Designing a minibinder against a Sphingobium DUF6894 protein

A lone tyrosine sits among acidic residues on a strand of the DUF6894 domain-containing protein from Sphingobium sp. ba1. That strand, its flanking loops and a nearby helix form the site for a 69-residue minibinder.

Target sequence: MPRYHLNLFNSADTYDEDGRDFEDLAAAKEEAIRSSRDLMAEHVKAGEPIDLGHRIEVADDEGKVLATIDFRELITITDSKAAAA

Starting binder: EEIYEFEFAGKVYYISERPDDDREIYRFYDANGRPVAVIRAPPDFSLKEILKNFYLYIRRFFKRFFRRR

The binder's fourth strand pairs with the target's, with backbone hydrogen bonds from V36, V38 and R40 to target E17, Y15 and D13, respectively. The binder's helix reaches target L6, S35 and L39. All structures and binding effects here come from computation, not from experiment.

Each variant is compared with the reference, the best design so far, and swaps always refer to binder residues.

Q: What does P35G/V36F/R40W do along the pairing strand and the loop before it?

A: The variant is predicted to be neutral. G35 only grazes target E17, where proline rested, but F36 and W40 keep their backbone hydrogen bonds, which need no particular side chain. The pose shifts, and binder R23 and R27 gain salt bridges to target D13 and E17. The starting design remains the reference.

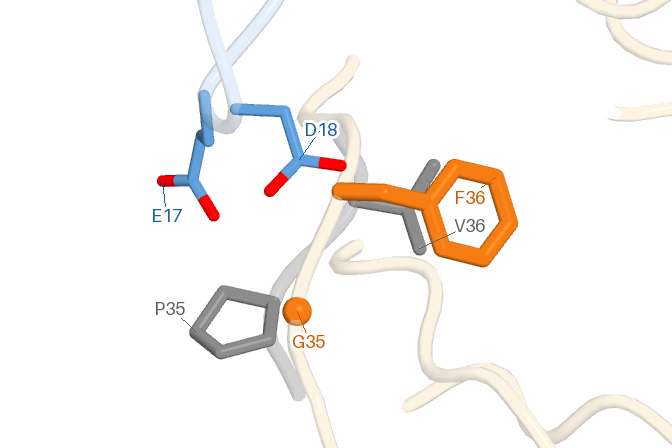
V36F and P35G near target E17 and D18, with old side chains gray, new ones orange and target residues blue. Throughout, dashed lines are the polar contacts of just the one model drawn; a bond that most other predictions lack is treated as absent in the text.

Q: How does V36I/A37I/I39E, all in that strand, fare?

A: It is predicted to bind far more weakly, and no reliable pose emerges. In the reference, A37 lies close to target Y15 and E17, and I39 rests against target T14. Crowding from I37 or a new negative charge beside an acidic strand could be responsible, but neither is tested alone.

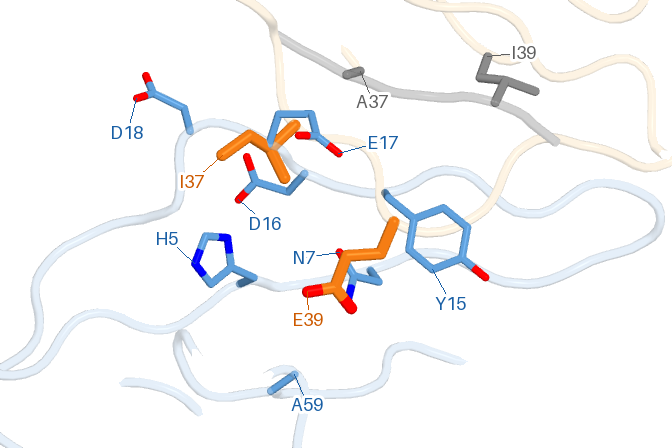
I39E and A37I laid onto the earlier design's pose, near target Y15, D16, E17 and D18.

Q: What about R34H/V38D/I39Y?

A: The modelled interaction gets much weaker, again without a trustworthy pose. Binder loop residue R34 had a salt bridge to target D18, which histidine is unlikely to match. The swaps also put an acid where V38 touched target E17, and a bulky ring where I39 met target T14. Any of these could contribute.

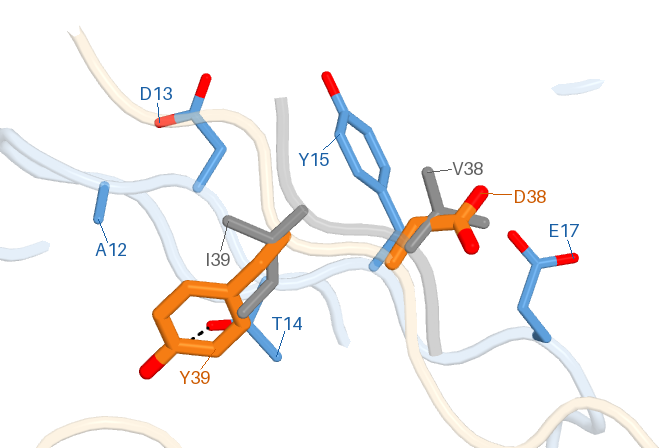
V38D and I39Y with target A12, D13, T14, Y15 and E17.

Q: What follows from F45D/N53S/R59G, in a loop and the helix?

A: Binding is predicted to stay about the same. D45 loses most of phenylalanine's contact with target S11 and A12, S53 drops the hydrogen bond to target N10, and G59 gives up a faint touch on target L39. New contacts from binder R23, V38 and P42 may compensate. The reference stands.

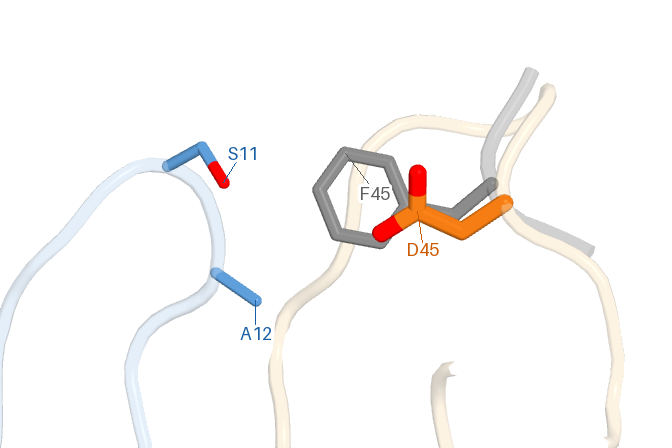
F45D beside target S11 and A12.

Q: What happens with R23G/R60H?

A: This pair is predicted to improve binding, and it becomes the reference. In the binder's helix, R60 reached the backbone of target L6. H60 instead hydrogen-bonds to target S35 and D38 and nestles against target D38, L39 and E42. The pose shifts, letting binder Y57 bond to the L6 backbone and binder F61 to target R20.

A compact polar ring plausibly suits the target's helix better than a long arginine. Position 23, in the third strand, makes no lasting contact before or after, though an indirect contribution is possible.

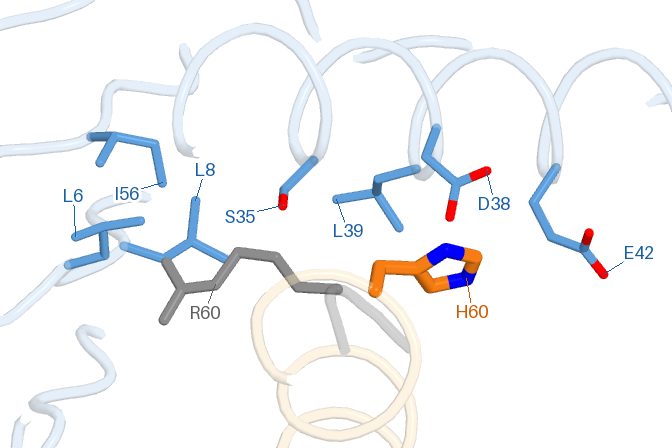
R60H among target L6, S35, D38, L39 and E42.

Q: Where does V38T/F62R/R64D lead?

A: The variant is predicted to bind more tightly, and all three swaps carry forward. T38 keeps valine's branched shape and backbone pairing while adding a hydrogen bond to target E17. In the loop after the helix, F62 lay against target D16 and R20; R62 forms a salt bridge with D16, despite sitting near the like charge of R20. D64 gives up arginine's salt bridge to target D18 and just brushes R20. Better polar matching is a likely explanation, though the credit cannot be divided.

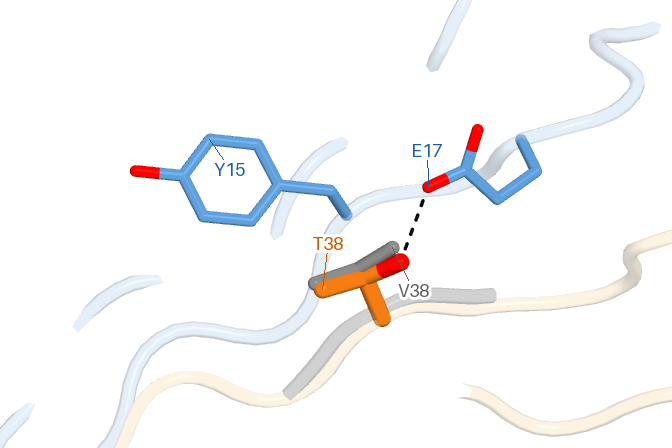
V38T next to target Y15 and E17.

Q: Does P35A/V36K/Y57F make a difference?

A: No real change in binding is predicted, so the reference stays. A35 still touches target E17, and K36 adds a salt bridge to target D18. In the helix, F57 lacks the hydroxyl that bonded to the target L6 backbone, and its ring meets target T14 and D16 instead of L8 and T14. Gain and loss may cancel.

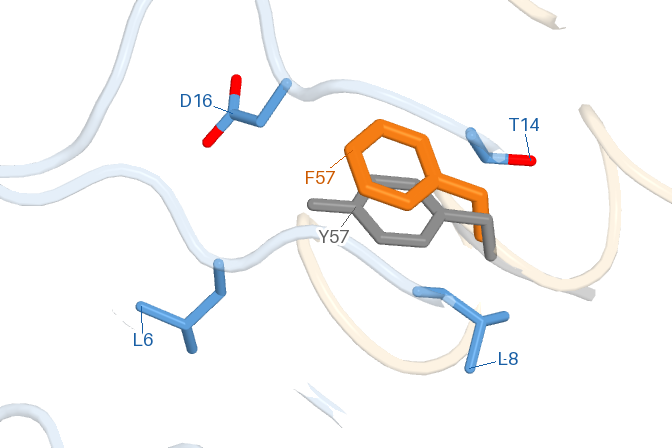
Y57F with target L6, L8, T14 and D16.

Q: How does L47I/N53D/K63P compare?

A: It is predicted to be neutral and is set aside. Helix positions 47 and 53 have little or no target contact either way. Loop residue K63 had a salt bridge to target D38 but also sat near positively charged target R34, so proline removes an attraction and a repulsion together.

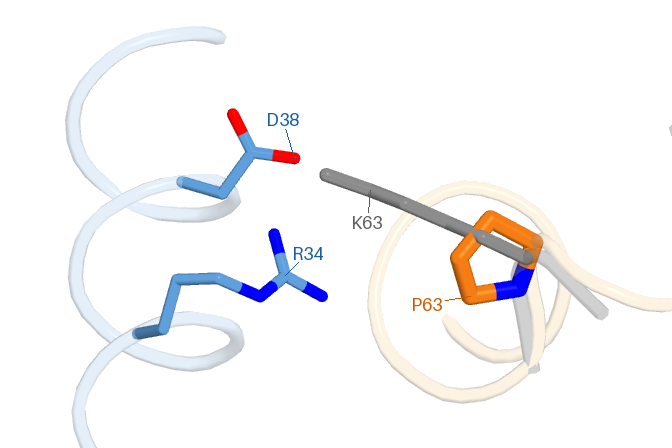
K63P near target R34 and D38.

Q: What is the effect of F6V/R27F/L56M?

A: The modelled interaction gets stronger, making this the new reference. Positions 6 and 27, in the first and third strands, have no persistent target contact before or after. In the helix, M56 leans on target L39 as leucine did, and binder T38 gains packing against target E17. Flexible methionine may fit its hydrophobic neighbor better, but the contacts do not really explain the gain.

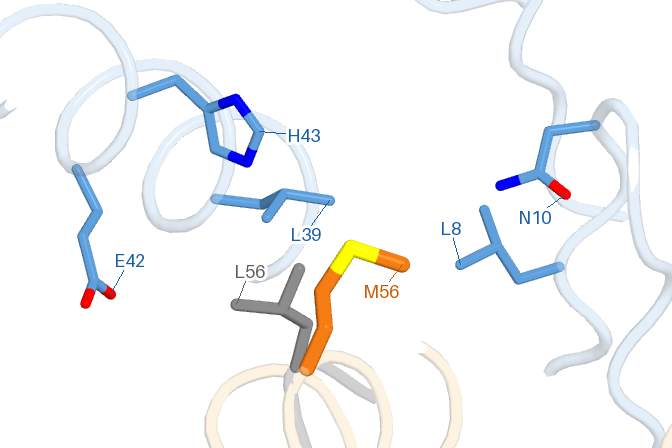
L56M with target L8, N10, L39, E42 and H43.

Q: What comes of R40K/N53Q?

A: Predicted binding is essentially unchanged. K40 preserves arginine's backbone bond to target D13 and its contact with target Y15. The longer Q53 reaches target T14 with a hydrogen bond, and binder M56 now touches target L8, but these additions do not displace the reference.

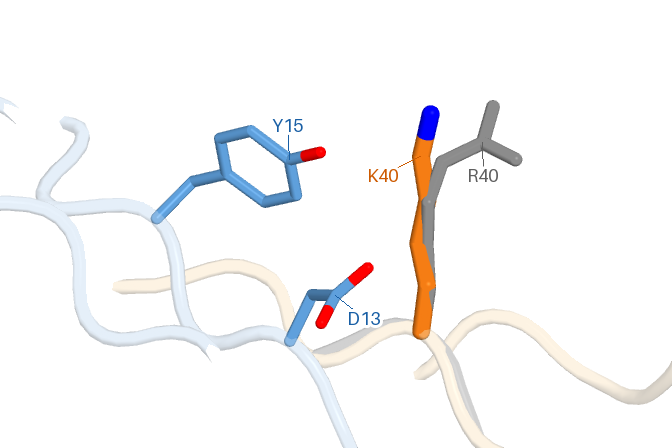
R40K beside target D13 and Y15.

Q: And P35K/L47I?

A: This variant is also predicted to be neutral. K35 lies against target E17 as proline did, and I47 stays clear of the target. Binder R34 gains a salt bridge to target D18, perhaps too exposed to water to be worth much. Neither swap is kept.

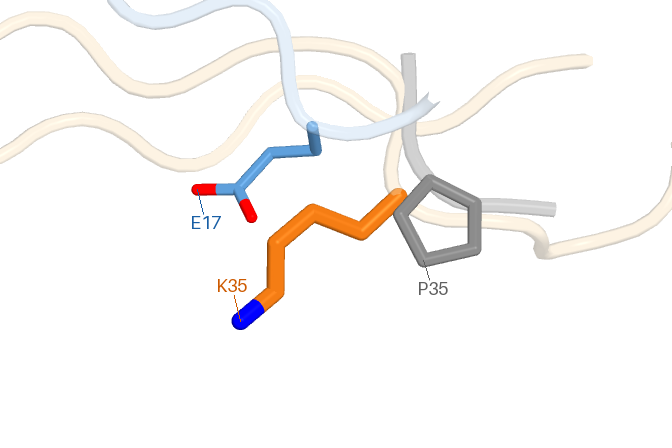
P35K next to target E17.

Q: What does S46T/N53Q change?

A: The modelled interaction holds about level, as does the reference. Loop position 46 stays off the target. Q53 hydrogen-bonds to target N10 and T14, where asparagine hardly reached the surface. Such bonds may do little more than replace bonds to water.

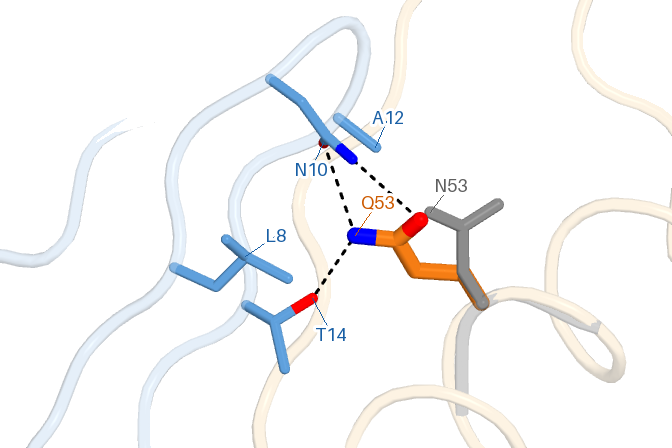
N53Q with target L8, N10, A12 and T14.

Q: How does R40K/D44S/F65V turn out?

A: It is predicted to bind about as well as the reference, which is retained. K40 again reproduces arginine's contacts with target D13 and Y15. In the loops, position 44 makes no regular contact, and V65 loses only a glancing touch on target D18.

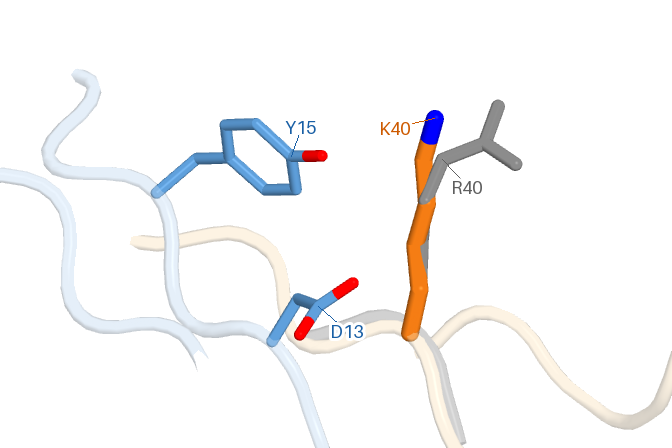
R40K alongside target D13 and Y15.

Q: What if the swaps are R40K/K63P?

A: Together they are predicted to be neutral, and neither is adopted. K40 maintains the strand pairing, while P63 again removes lysine's mixed interactions with target R34 and D38. Binder D64 loses the salt bridge it makes to target R20 in the current reference, and binder R68 gains one to target D18, possibly an even trade.

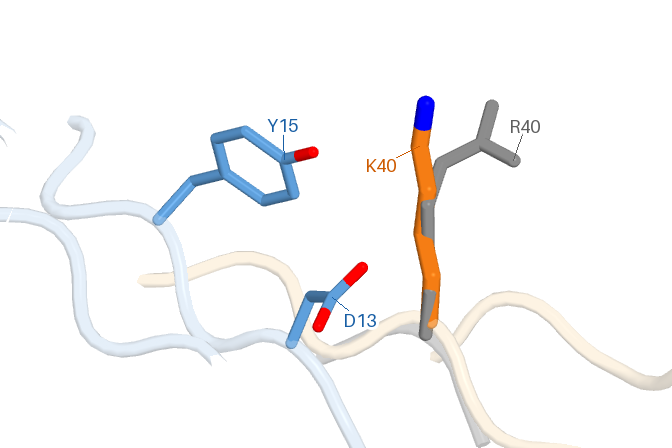
R40K with target D13 and Y15.

Q: What does T38R/H60Y do in the strand and helix?

A: The predicted effect is negligible, leaving the reference in place. R38 replaces threonine's hydrogen bond to target E17 with a salt bridge and lies against target Y15. Y60 keeps the backbone bond to target S35 and the packing against target D38, L39 and E42, but loses histidine's hydrogen bonds to those acids. Binder R59 also loses its salt bridge to E42. Either a ring is the main requirement at 60, or R38 offsets the losses.

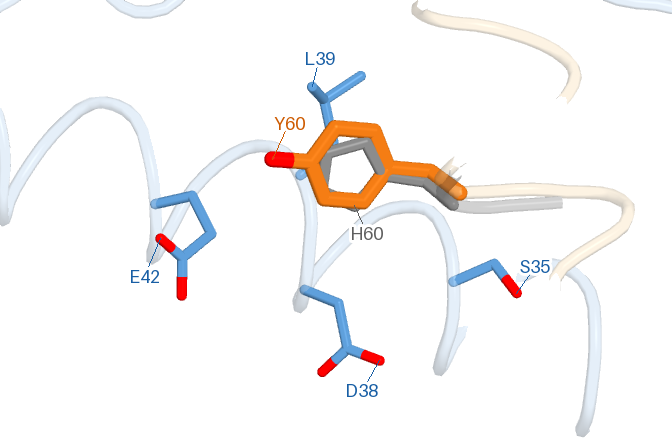
H60Y among target S35, D38, L39 and E42.

Q: What happens with A41K/P42L/F65M?

A: The variant is predicted to be strongly deleterious. At the end of the pairing strand, K41 grazes target A12 just as alanine did. L42 makes fuller contact with target S11 than proline, and M65 loses a faint touch on target D18. These contacts do not account for the drop; a larger residue at 41 or the loss of a rigid proline might disturb the turn out of the strand.

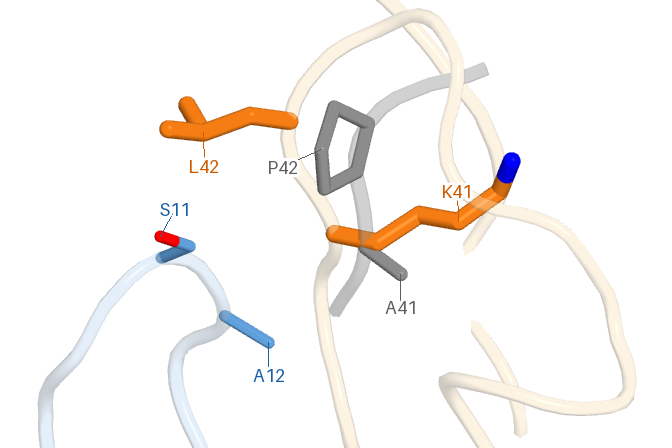
P42L and A41K near target S11 and A12.

Q: How about V36Y/I39Y/F45N?

A: It is predicted to impair binding severely. Y36 keeps the backbone bond to target E17, and Y39 touches target A12 as well as T14, but N45 loses phenylalanine's hold on target S11 and A12. Binder P35 and T38 also lose packing against E17.

Earlier variants tolerated a ring at 36 and the loss of F45, which casts suspicion on Y39. Every variant replacing I39 is predicted to bind far more weakly, though always with other swaps present.

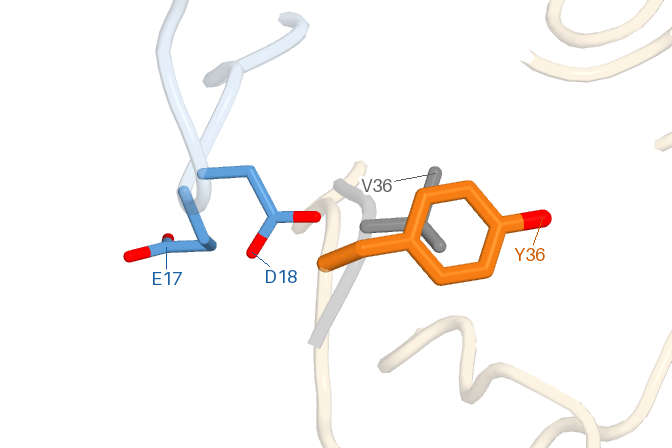
V36Y beside target E17 and D18.

Q: What does A41L/M56E/D64K bring?

A: Much weaker binding is predicted. L41 presses on target A12, while binder F45 loses contact there. E56 gains a hydrogen bond to target H43 but places a charge against hydrophobic target L39 and near acidic target E48. K64 loses the salt bridge to target R20, and binder R59 and H60 lose their bonds to target E42. Both the acid at 56 and the added bulk at 41 are plausible causes.

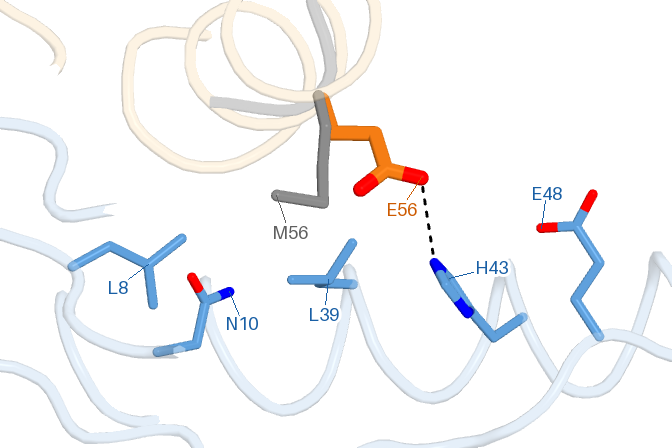
M56E with target L39, H43 and E48.

Q: What is the result of T38D/K63L/D64E?

A: This variant is predicted to bind more weakly. Binder D38 keeps its backbone pairing with target Y15 but faces target E17 with a like charge where threonine offered a hydrogen bond. L63 and E64 lose the salt bridges to target D38 and R20. Both bridges disappeared in the R40K/K63P variant with no predicted cost, so repulsion from E17 is the likelier cause.

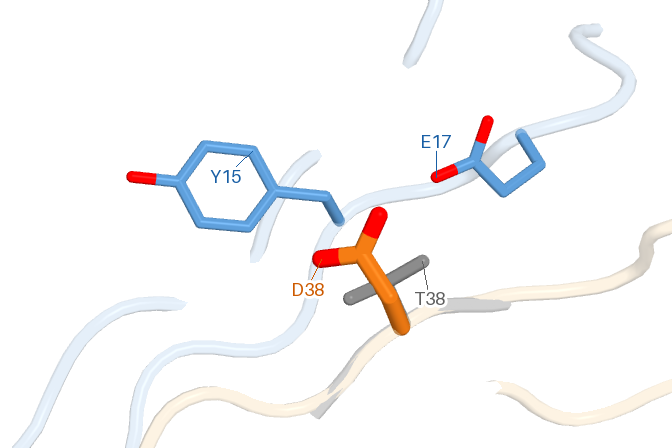
T38D next to target Y15 and E17.

The best design overall combines R23G/R60H, V38T/F62R/R64D and F6V/R27F/L56M. It is predicted to bind far more tightly than the starting design, with a confidently modelled interface.

Final binder: EEIYEVEFAGKVYYISERPDDDGEIYFFYDANGRPVATIRAPPDFSLKEILKNFYMYIRHFRKDFFRRR

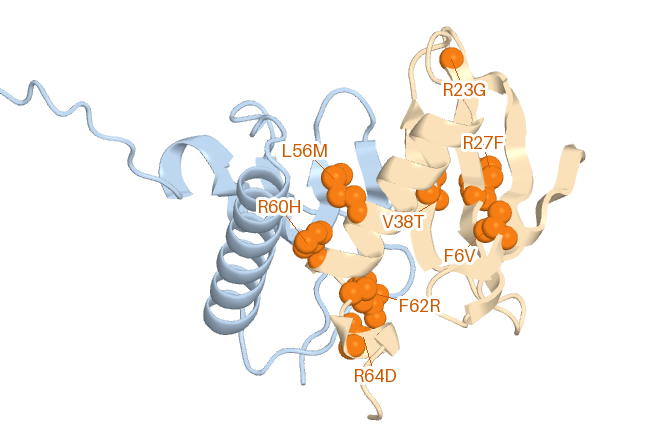
The whole final complex, with the target pale blue, the binder pale orange and side chains that differ from the start as orange spheres.

The predictions favor a binder that pairs its backbone with target D13, Y15 and E17 through positions 40, 38 and 36. Side chains at 36 and 40 can vary, while 38 suits threonine or arginine, which can bond to target E17. Isoleucine at 39 and a small alanine at 41, followed by proline, look safest.

In the binder's helix, the models favor a hydrophobic residue at 56 against target L39, an aromatic at 57 near target T14, and a ring such as histidine at 60 against target D38, L39 and E42. The final design also sets F61 against target S35, S36 and I56, and matches charges with R59 to target E42, R62 to target D16 and D18, and D64 to target R20.

Because the swaps come in groups, the warnings are inferences: the predictions argue against acids at 38, 39 and 56, tyrosine at 39, and bulk at 41. Extra polar contacts from positions 34, 36 and 53 bring no clear predicted gain.